The surface this nanobody covers on its target, a DUF2390 domain-containing protein from Saccharospirillum, is built mostly from helices. They present leucines and aromatic side chains among polar and charged ones, and a short loop adds a further arginine. Everything said here about binding, structures and outcomes alike, comes from computational prediction rather than measurement.

Target sequence: MPETPVHTPTEKDRTTDLWSFALRCYSVEQTTLLGLQASARLHINDALFAAYARAHRVSVDAGRWQQVRTDRPRRLLLRVRRIRQRLQRSDPTRSRVLEWELDLERWDLARLASCLVGFDGDGGNNARMAAVLSEQCDLSADEVDGLLDRLLRSAQREPN

Starting nanobody: QLQLQESGPGLVKPSETLSLTCTVSGGSVLTDRQYWGWIRQPPGKGLEWIGDITIFYDPEYNPSLENRVTISVDTSKNQFSLKLSSVTAADTAVYYCARGNISNYSEGGFDVRGQGTLVTVSS

Predicted structure:
């Protein structure tokens, strides 16, 4: 009988873990994240992804990450988010748009999870990711770096 | 199987802050498809929605109360809470914590509700 192949984390395993990390970050830092999205053009999923990579010392495929940030699925998410943001609570379509947005958020994070490629033993990835995020928003690289540390600390608390 | 249990003081003095906690068992407060909320029923009146929260989006509050209400989540304790500041006798009510599904978010519907706890605002 051949040996069982060495298990590597599946894309589903990484996606589930990143999603759980995102929920933990939001549960502590919701106001900060939503405020920075509004005031500084922060893309929250990219920040969560970068914080996750930092927390777990995982390298990132920069080329694939650039594709994820600019492709049609990401643009669809951003359009649906803008639609949801214009709907009032009483609008009967808001619940359906919220469900679509949540599906697209999960898909966006799954695509980001596919950018995780290996162990980042020396931490060199951290500065590069902060610089990439800073180029996309109104935060400096130092401000992004501080935000990422804040996010990973908030995610280190386990839920019950 | 999911159960919600309110806890907190049953008597609050006017002008103080009413503070209630909802403990979630049989499930997790840390979820993407559900919202967690508070409703109340003043004596002899119908149910009044206070507000609710999801993990991803800002809390939403009844406009008549929004200046005085804070809802928050503590995932480490699997709880969510209500604070209502500057209470008066008009805030005397039975308070319920509740869970709803995102599919019903615009209607404010809840599919699970606690037993309720009476809070009396009195000197």
């Amino acid at each position: 009988m051949p040996e069982t192949p060495v298990h590597t984390p599946t894309e589903k395993d990484r996606t589930t873990d990143l999603w759980s990390f995102a929920l933990r970050c939001y549960s502590v830092e919701q106001t900060t994240l939503l405020g920075l999205q509004a005031s500084a053009r922060l893309h929250i999923n990219d920040a969560l992804f970068a914080a996750y990579a930092r927390a777990h010392r995982v390298s990132v495929d920069a080329g694939r990450w650039q594709q994820v940030r600019t492709d049609r699925p990401r643009r669809l998410l951003l359009r649906v988010r803008r639609i949801r943001q214009r709907l009032q609570r009483s609008d009967p379509t808001r619940s359906r748009v919220l469900e679509w947005e949540l599906d697209l958020e999960r898909w966006d994070l799954a695509r980001l999870a596919s950018c995780l490629v290996g162990f980042d033993g020396d931490g060199g990835n951290n500065a590069r990711m902060a610089a990439v995020l800073s180029e996309q928003c109104d935060l400096s690289a130092d401000e992004v770096d501080g935000l990422l540390d804040r996010l990973l600390r908030s995610a280190q608390r386990e839920p019950n | 199987q999911l159960q919600l249990q309110e806890s907190g003081p049953g008597l609050v003095k006017p002008s103080e802050t009413l503070s209630l906690t909802c403990t979630v068992s049989g499930g997790s407060v840390l979820t993407d498809r559900q919202y967690w909320g508070w409703i109340r029923q003043p004596p002899g009146k119908g149910l009044e929605w206070i507000g609710d929260i999801t993990i991803f989006y800002d809390p939403e509050y009844n406009p008549s109360l929004e200046n005085r209400v804070t809802i928050s989540v503590d995932t480490s304790k699997n709880q969510f809470s209500l604070k209502l500041s500057s209470v008066t006798a008009a805030d005397t009510a039975v308070y319920y914590c509740a869970r709803g599904n995102i599919s019903n978010y615009s209607e404010g519907g809840f599919d699970v509700r606690g037993q309720g706890t009476l809070v009396t605002v009195s000197s």

Residues are numbered sequentially along each chain, without an antibody numbering scheme. Each mutant makes one substitution in the running best, which at first is the starting nanobody.

## Mutant 1: L30I

Q: In the binder's CDR1, L30 rests against target L23 and P159. What happens when L30I puts its isomer there?

A: Predicted affinity is lower, and no reliable binding pose emerges. Isoleucine is similarly hydrophobic but branches closer to the backbone, so shape may be what matters here.

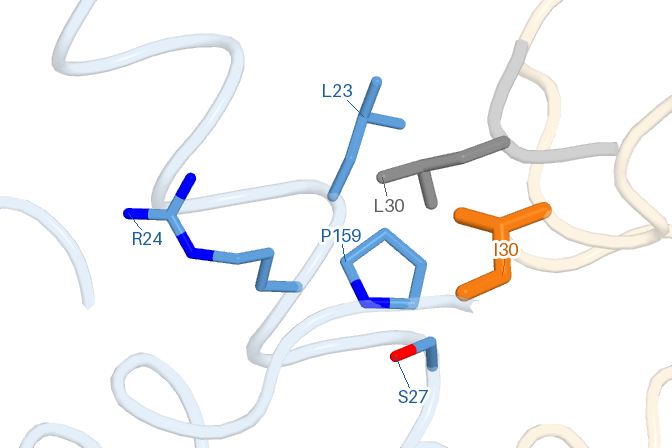
L30I, with the old side chain in gray, the new one in orange, and target L23, R24, S27 and P159 in blue. These views use one predicted model apiece and draw its polar contacts as dashes; only those that persist from model to model count as bonds in the text.

## Mutant 2: R33S

Q: Binder R33, in CDR1, forms a salt bridge with target D103, hydrogen bonds to the E99 backbone and lies against L102, but also sits near the target's like-charged R106. How does the small, neutral side chain of R33S fare?

A: It underperforms in silico, leaving the binder's placement uncertain. Arginine's attractions probably outweigh any repulsion from R106.

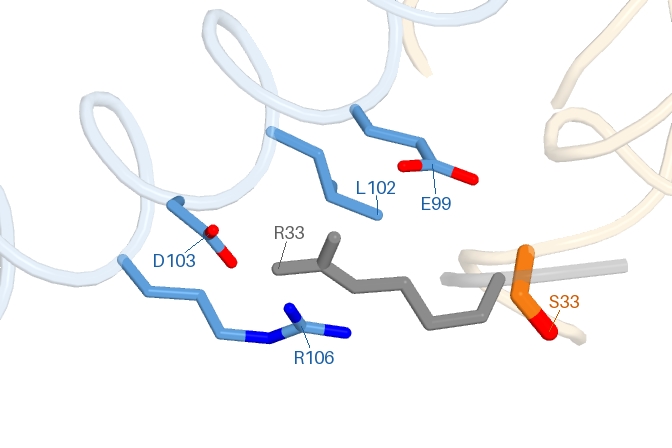
R33S with target E99, L102, D103 and R106.

## Mutant 3: R33G

Q: R33G removes the side chain that reaches target E99, L102 and D103, and frees the backbone. What does that do?

A: This mutant is expected to be a weaker binder, and it cannot be placed with confidence. Serine and glycine both give up arginine's charge and reach, which is the likely common cause.

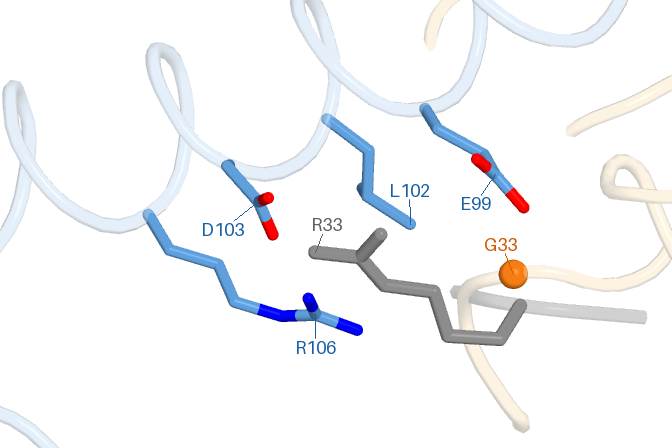
R33G with target E99, L102, D103 and R106.

## Mutant 4: F56Y

Q: In CDR2, binder F56 nestles among target W19, L23, Y26 and L102. What follows when F56Y adds a hydroxyl to the ring?

A: Predicted affinity is lower. There is no dependable pose to inspect, but this largely hydrophobic patch may accommodate a longer, polar tip poorly.

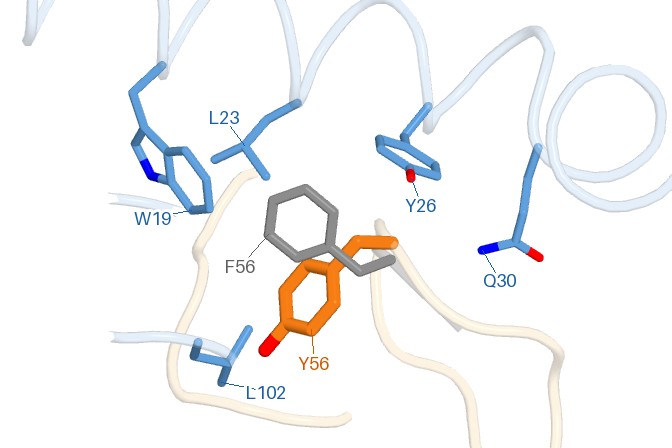
F56Y with target W19, L23, Y26, Q30 and L102.

## Mutant 5: S103H

Q: Binder S103, in CDR3, only grazes target S95 and E99. How does the longer reach of S103H affect things?

A: Predicted affinity is about the same, so serine stays. Histidine touches E99 and hydrogen bonds to it, while binder D58 loses contact with target L34. The gain and loss may offset each other, or both may be minor.

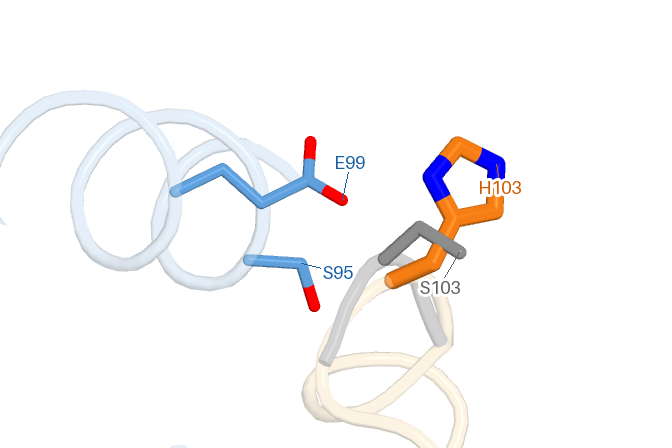
S103H with target S95 and E99.

## Mutant 6: F56I

Q: F56I swaps the binder's ring beside target W19, L23, Y26 and L102 for a smaller, branched hydrocarbon. How does it compare?

A: It outperforms the start in silico and becomes the running best. Isoleucine keeps W19, L23 and Y26 but no longer reaches L102. A nonpolar side chain appears to suit the patch, though the contacts do not explain the gain over phenylalanine.

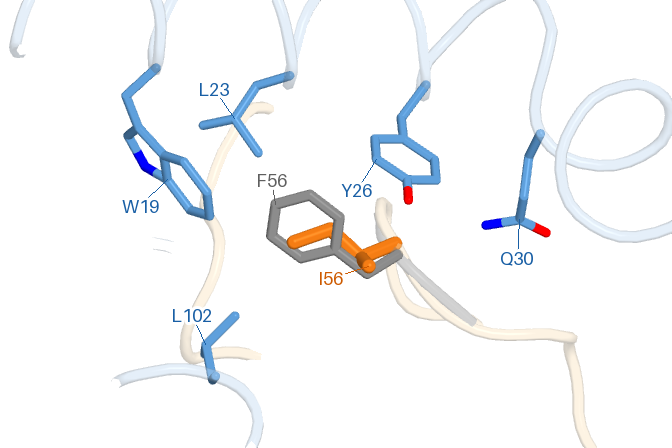
F56I with target W19, L23, Y26, Q30 and L102.

## Mutant 7: Y105Q

Q: Binder Y105, in CDR3, leans on target R89 and L98 and makes backbone hydrogen bonds to R89 and S95. What comes of trading its ring for an amide in Y105Q?

A: Predicted affinity is higher, and the substitution is carried forward. Glutamine gives up L98 and the backbone bond to R89, but still touches R89, keeps the S95 bond and adds a hydrogen bond to target R94. Binder S103 also settles against target E99. A flexible hydrogen bond acceptor plausibly suits this arginine-rich corner.

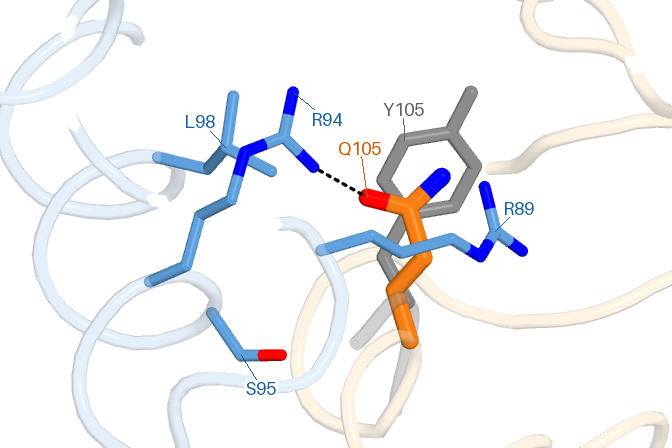
Y105Q with target R89, R94, S95 and L98.

## Mutant 8: S103R

Q: Binder S103 now touches target E99. What does S103R achieve by placing a positive charge beside that acid?

A: The mutant performs about equally in silico and is not kept. Arginine does form a salt bridge with E99. As with histidine, the added bond may only repay the cost of displacing water and ordering a larger side chain.

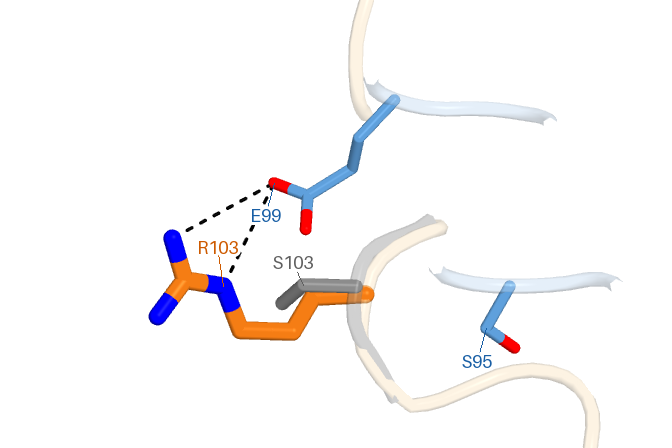
S103R with target S95 and E99.

## Mutant 9: D58G

Q: In CDR2, binder D58 lies against target L34. What is the effect of removing its side chain with D58G?

A: The mutant is expected to be a stronger binder and takes over as the running best. Glycine only skims target Q30 and L34, while binder framework residue T75 now touches and hydrogen bonds to target S27. Binder I55 loses contact with target L23 and S27, and binder Y57 loses its backbone bond to Q30. Taking a charge away from a leucine may help, as may letting the loop resettle.

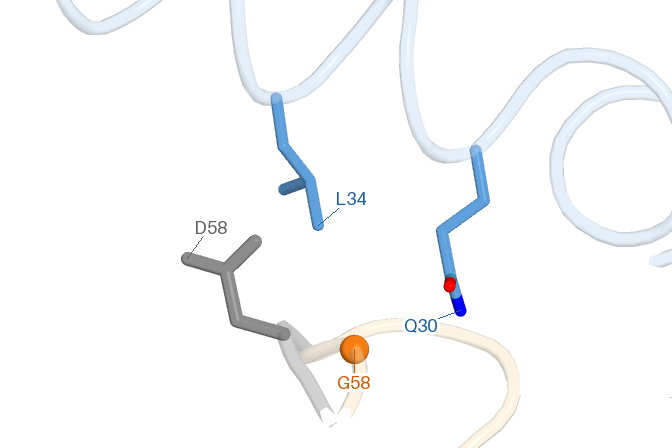
D58G with target Q30 and L34.

## Mutant 10: D32N

Q: Binder D32, in CDR1, forms a salt bridge with target R106, hydrogen bonds to W19 and touches W19, L23 and L102. D32N keeps the shape and drops the charge. What results?

A: It underperforms the running best in silico. Asparagine still touches W19 and L102, but the salt bridge, hydrogen bond and L23 contact disappear. Binder I102 and S103 also slip from target L102 and E99, respectively. The carboxylate probably anchors this region.

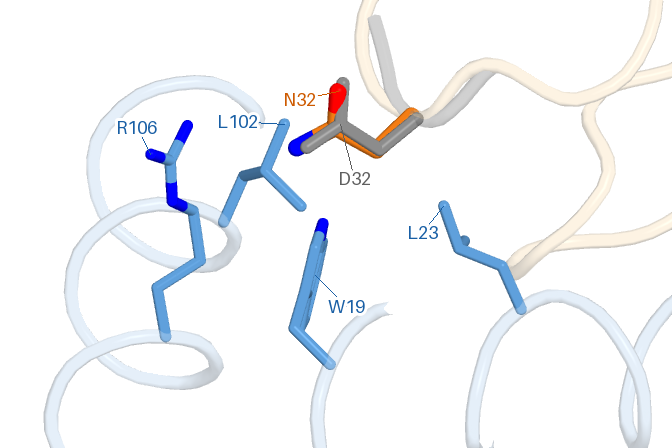
D32N with target W19, L23, L102 and R106.

## Mutant 11: S106Q

Q: Binder S106, in CDR3, hydrogen bonds to target S95 through both backbone and side chain. Where does lengthening it with S106Q lead?

A: Predicted affinity is essentially unchanged, and serine is retained. Glutamine bonds instead to the backbone of target R89 and D91. Target S27 regains contact with binder I55 but loses its bond to binder T75. This looks like an even exchange of polar partners.

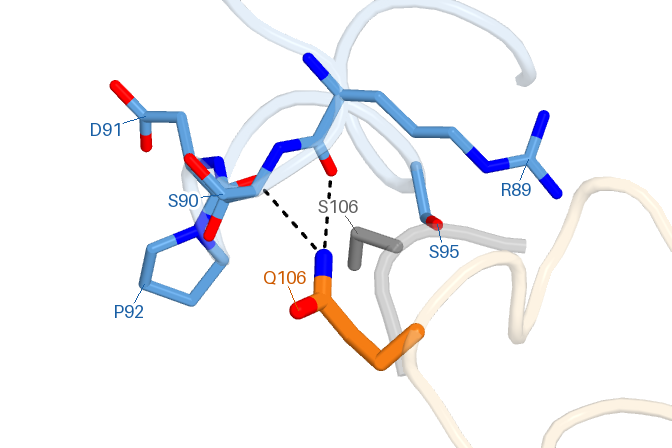
S106Q with target R89, S90, D91, P92 and S95.

## Mutant 12: D52G

Q: Binder D52, in CDR2, forms a salt bridge with target R89. How does the design respond to D52G?

A: It is expected to be a weaker binder. Glycine makes no lasting contact, and R89 also loses its salt bridge to binder E60 and its contact with binder Q105. The bond from binder T75 to target S27 goes too. D52 may hold R89 in position for its other partners.

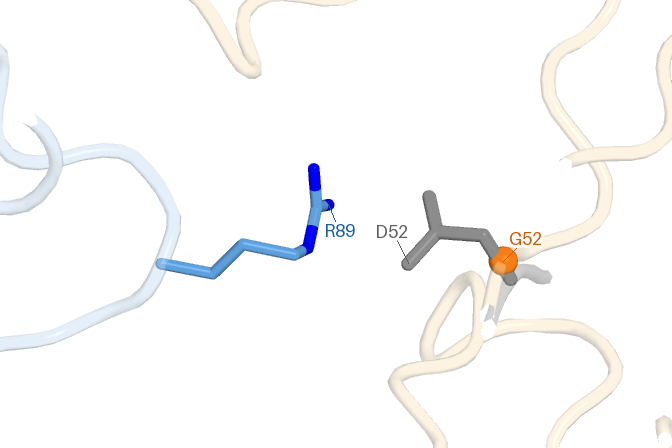
D52G with target R89.

## Mutant 13: Q34H

Q: Binder Q34, in CDR1, has no consistent contact with the target. What happens with Q34H?

A: The mutant is on a par with the running best in silico and is set aside. Histidine finds no steady partner either, which probably explains the indifference, although binder S106 loses its backbone bond to target S95.

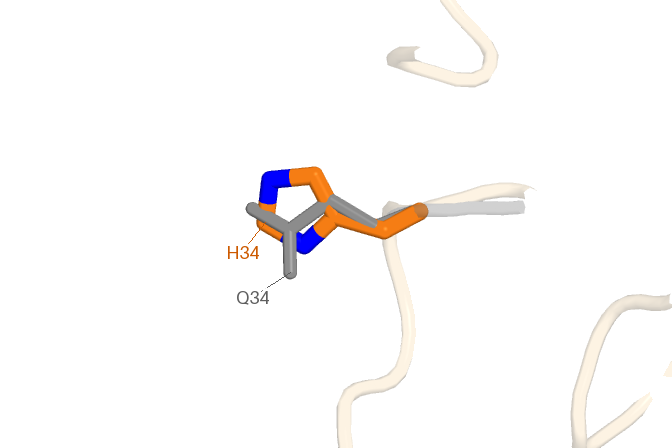
Q34H, with no target residue near enough to be drawn.

## Mutant 14: I56F

Q: Binder I56 touches target W19, L23 and Y26. With Y105Q and D58G now present, what does restoring the ring through I56F do?

A: Predicted affinity is about level, so isoleucine stays. Phenylalanine adds target A22 and L102, and binder I55 and Y57 gain L23 and L102, respectively. Meanwhile, binder D32 loses those leucines, and binder T75 its bond to target S27. Isoleucine's earlier advantage thus seems to depend on the surrounding sequence.

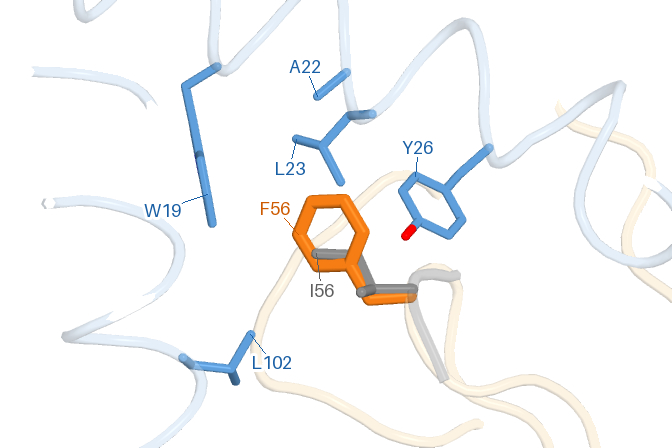
I56F with target W19, A22, L23, Y26 and L102.

## Mutant 15: I55M

Q: Binder I55, in CDR2, sits against target Y26 and bonds through its backbone to Q30. How does the longer, unbranched chain of I55M do?

A: It is expected to bind about as well and is not adopted. Methionine keeps those interactions and reaches target S27, which loses its hydrogen bond to binder T75. Either hydrophobic side chain appears adequate.

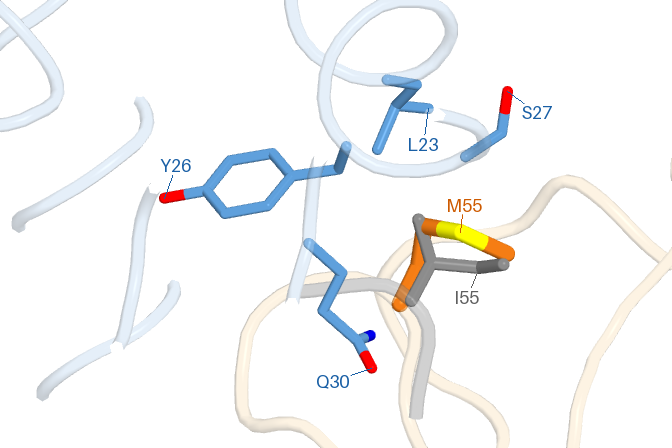
I55M with target L23, Y26, S27 and Q30.

## Mutant 16: D32F

Q: Binder D32 pairs with target R106 and bonds to W19, yet also touches hydrophobic L23 and L102. What does an aromatic ring bring in D32F?

A: Predicted affinity is far lower. Phenylalanine touches W19 and L23 but loses the salt bridge, the hydrogen bond and L102. Together with D32N, this suggests a need for the charge, with added bulk perhaps deepening the loss.

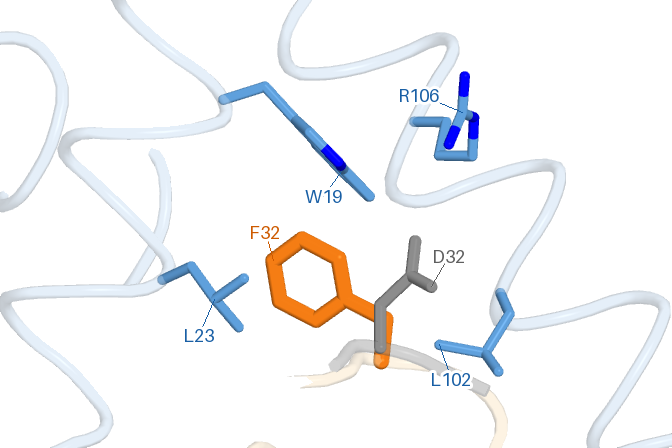
D32F with target W19, L23, L102 and R106.

## Mutant 17: P59A

Q: Binder P59, in CDR2, just brushes target Q30. What follows when P59A lifts proline's restraint on the backbone?

A: The two designs perform alike in silico, and proline remains. Alanine's contact with Q30 is similarly faint, so the ring seems to matter little to the interface.

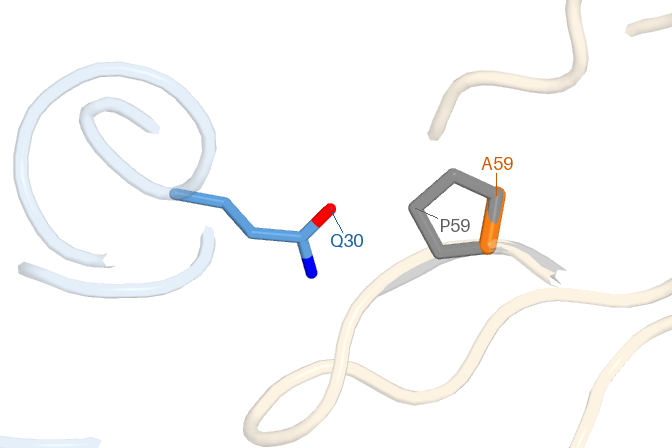
P59A with target Q30.

## The overall best and what the target favors

The best design carries F56I, Y105Q and D58G. Its predicted affinity is far higher than that of the start, and its interface is modelled with confidence.

Final nanobody: QLQLQESGPGLVKPSETLSLTCTVSGGSVLTDRQYWGWIRQPPGKGLEWIGDITIIYGPEYNPSLENRVTISVDTSKNQFSLKLSSVTAADTAVYYCARGNISNQSEGGFDVRGQGTLVTVSS

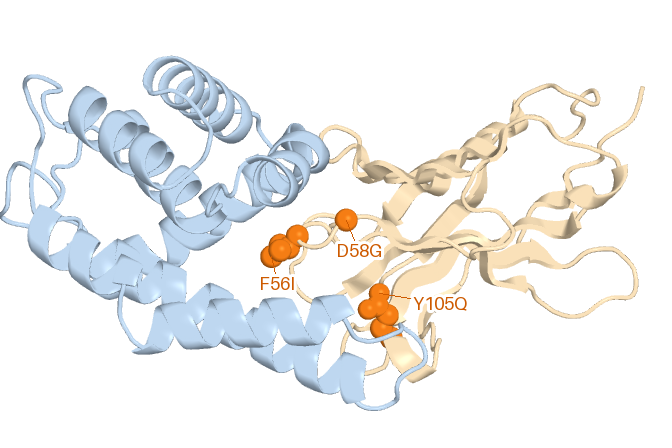
The whole final complex, with the target in pale blue, the binder in pale orange and the side chains that differ from the start as orange spheres.

The predictions favor a binder that complements the target's charges: binder D32 against target R106 and W19, binder R33 against target D103, and binder D52 against target R89. Binder E60 also pairs with target R89 and R94, though no mutant tests it.

On the hydrophobic patch around target W19, L23 and Y26, they favor leucine at binder position 30, isoleucine or methionine at 55, and isoleucine at 56, where phenylalanine does about as well in the final sequence. They prefer glycine to aspartate at 58, beside target L34, and glutamine to tyrosine at 105, beside target R89 and R94. New polar bonds from binder positions 103 and 106 bring no clear predicted gain, and positions 34 and 59 tolerate the substitutions tried.

The changes to avoid in the binder, by these predictions, are isoleucine at 30, tyrosine at 56, removal of the charge at 32, 33 or 52, and above all a bulky nonpolar ring in place of D32.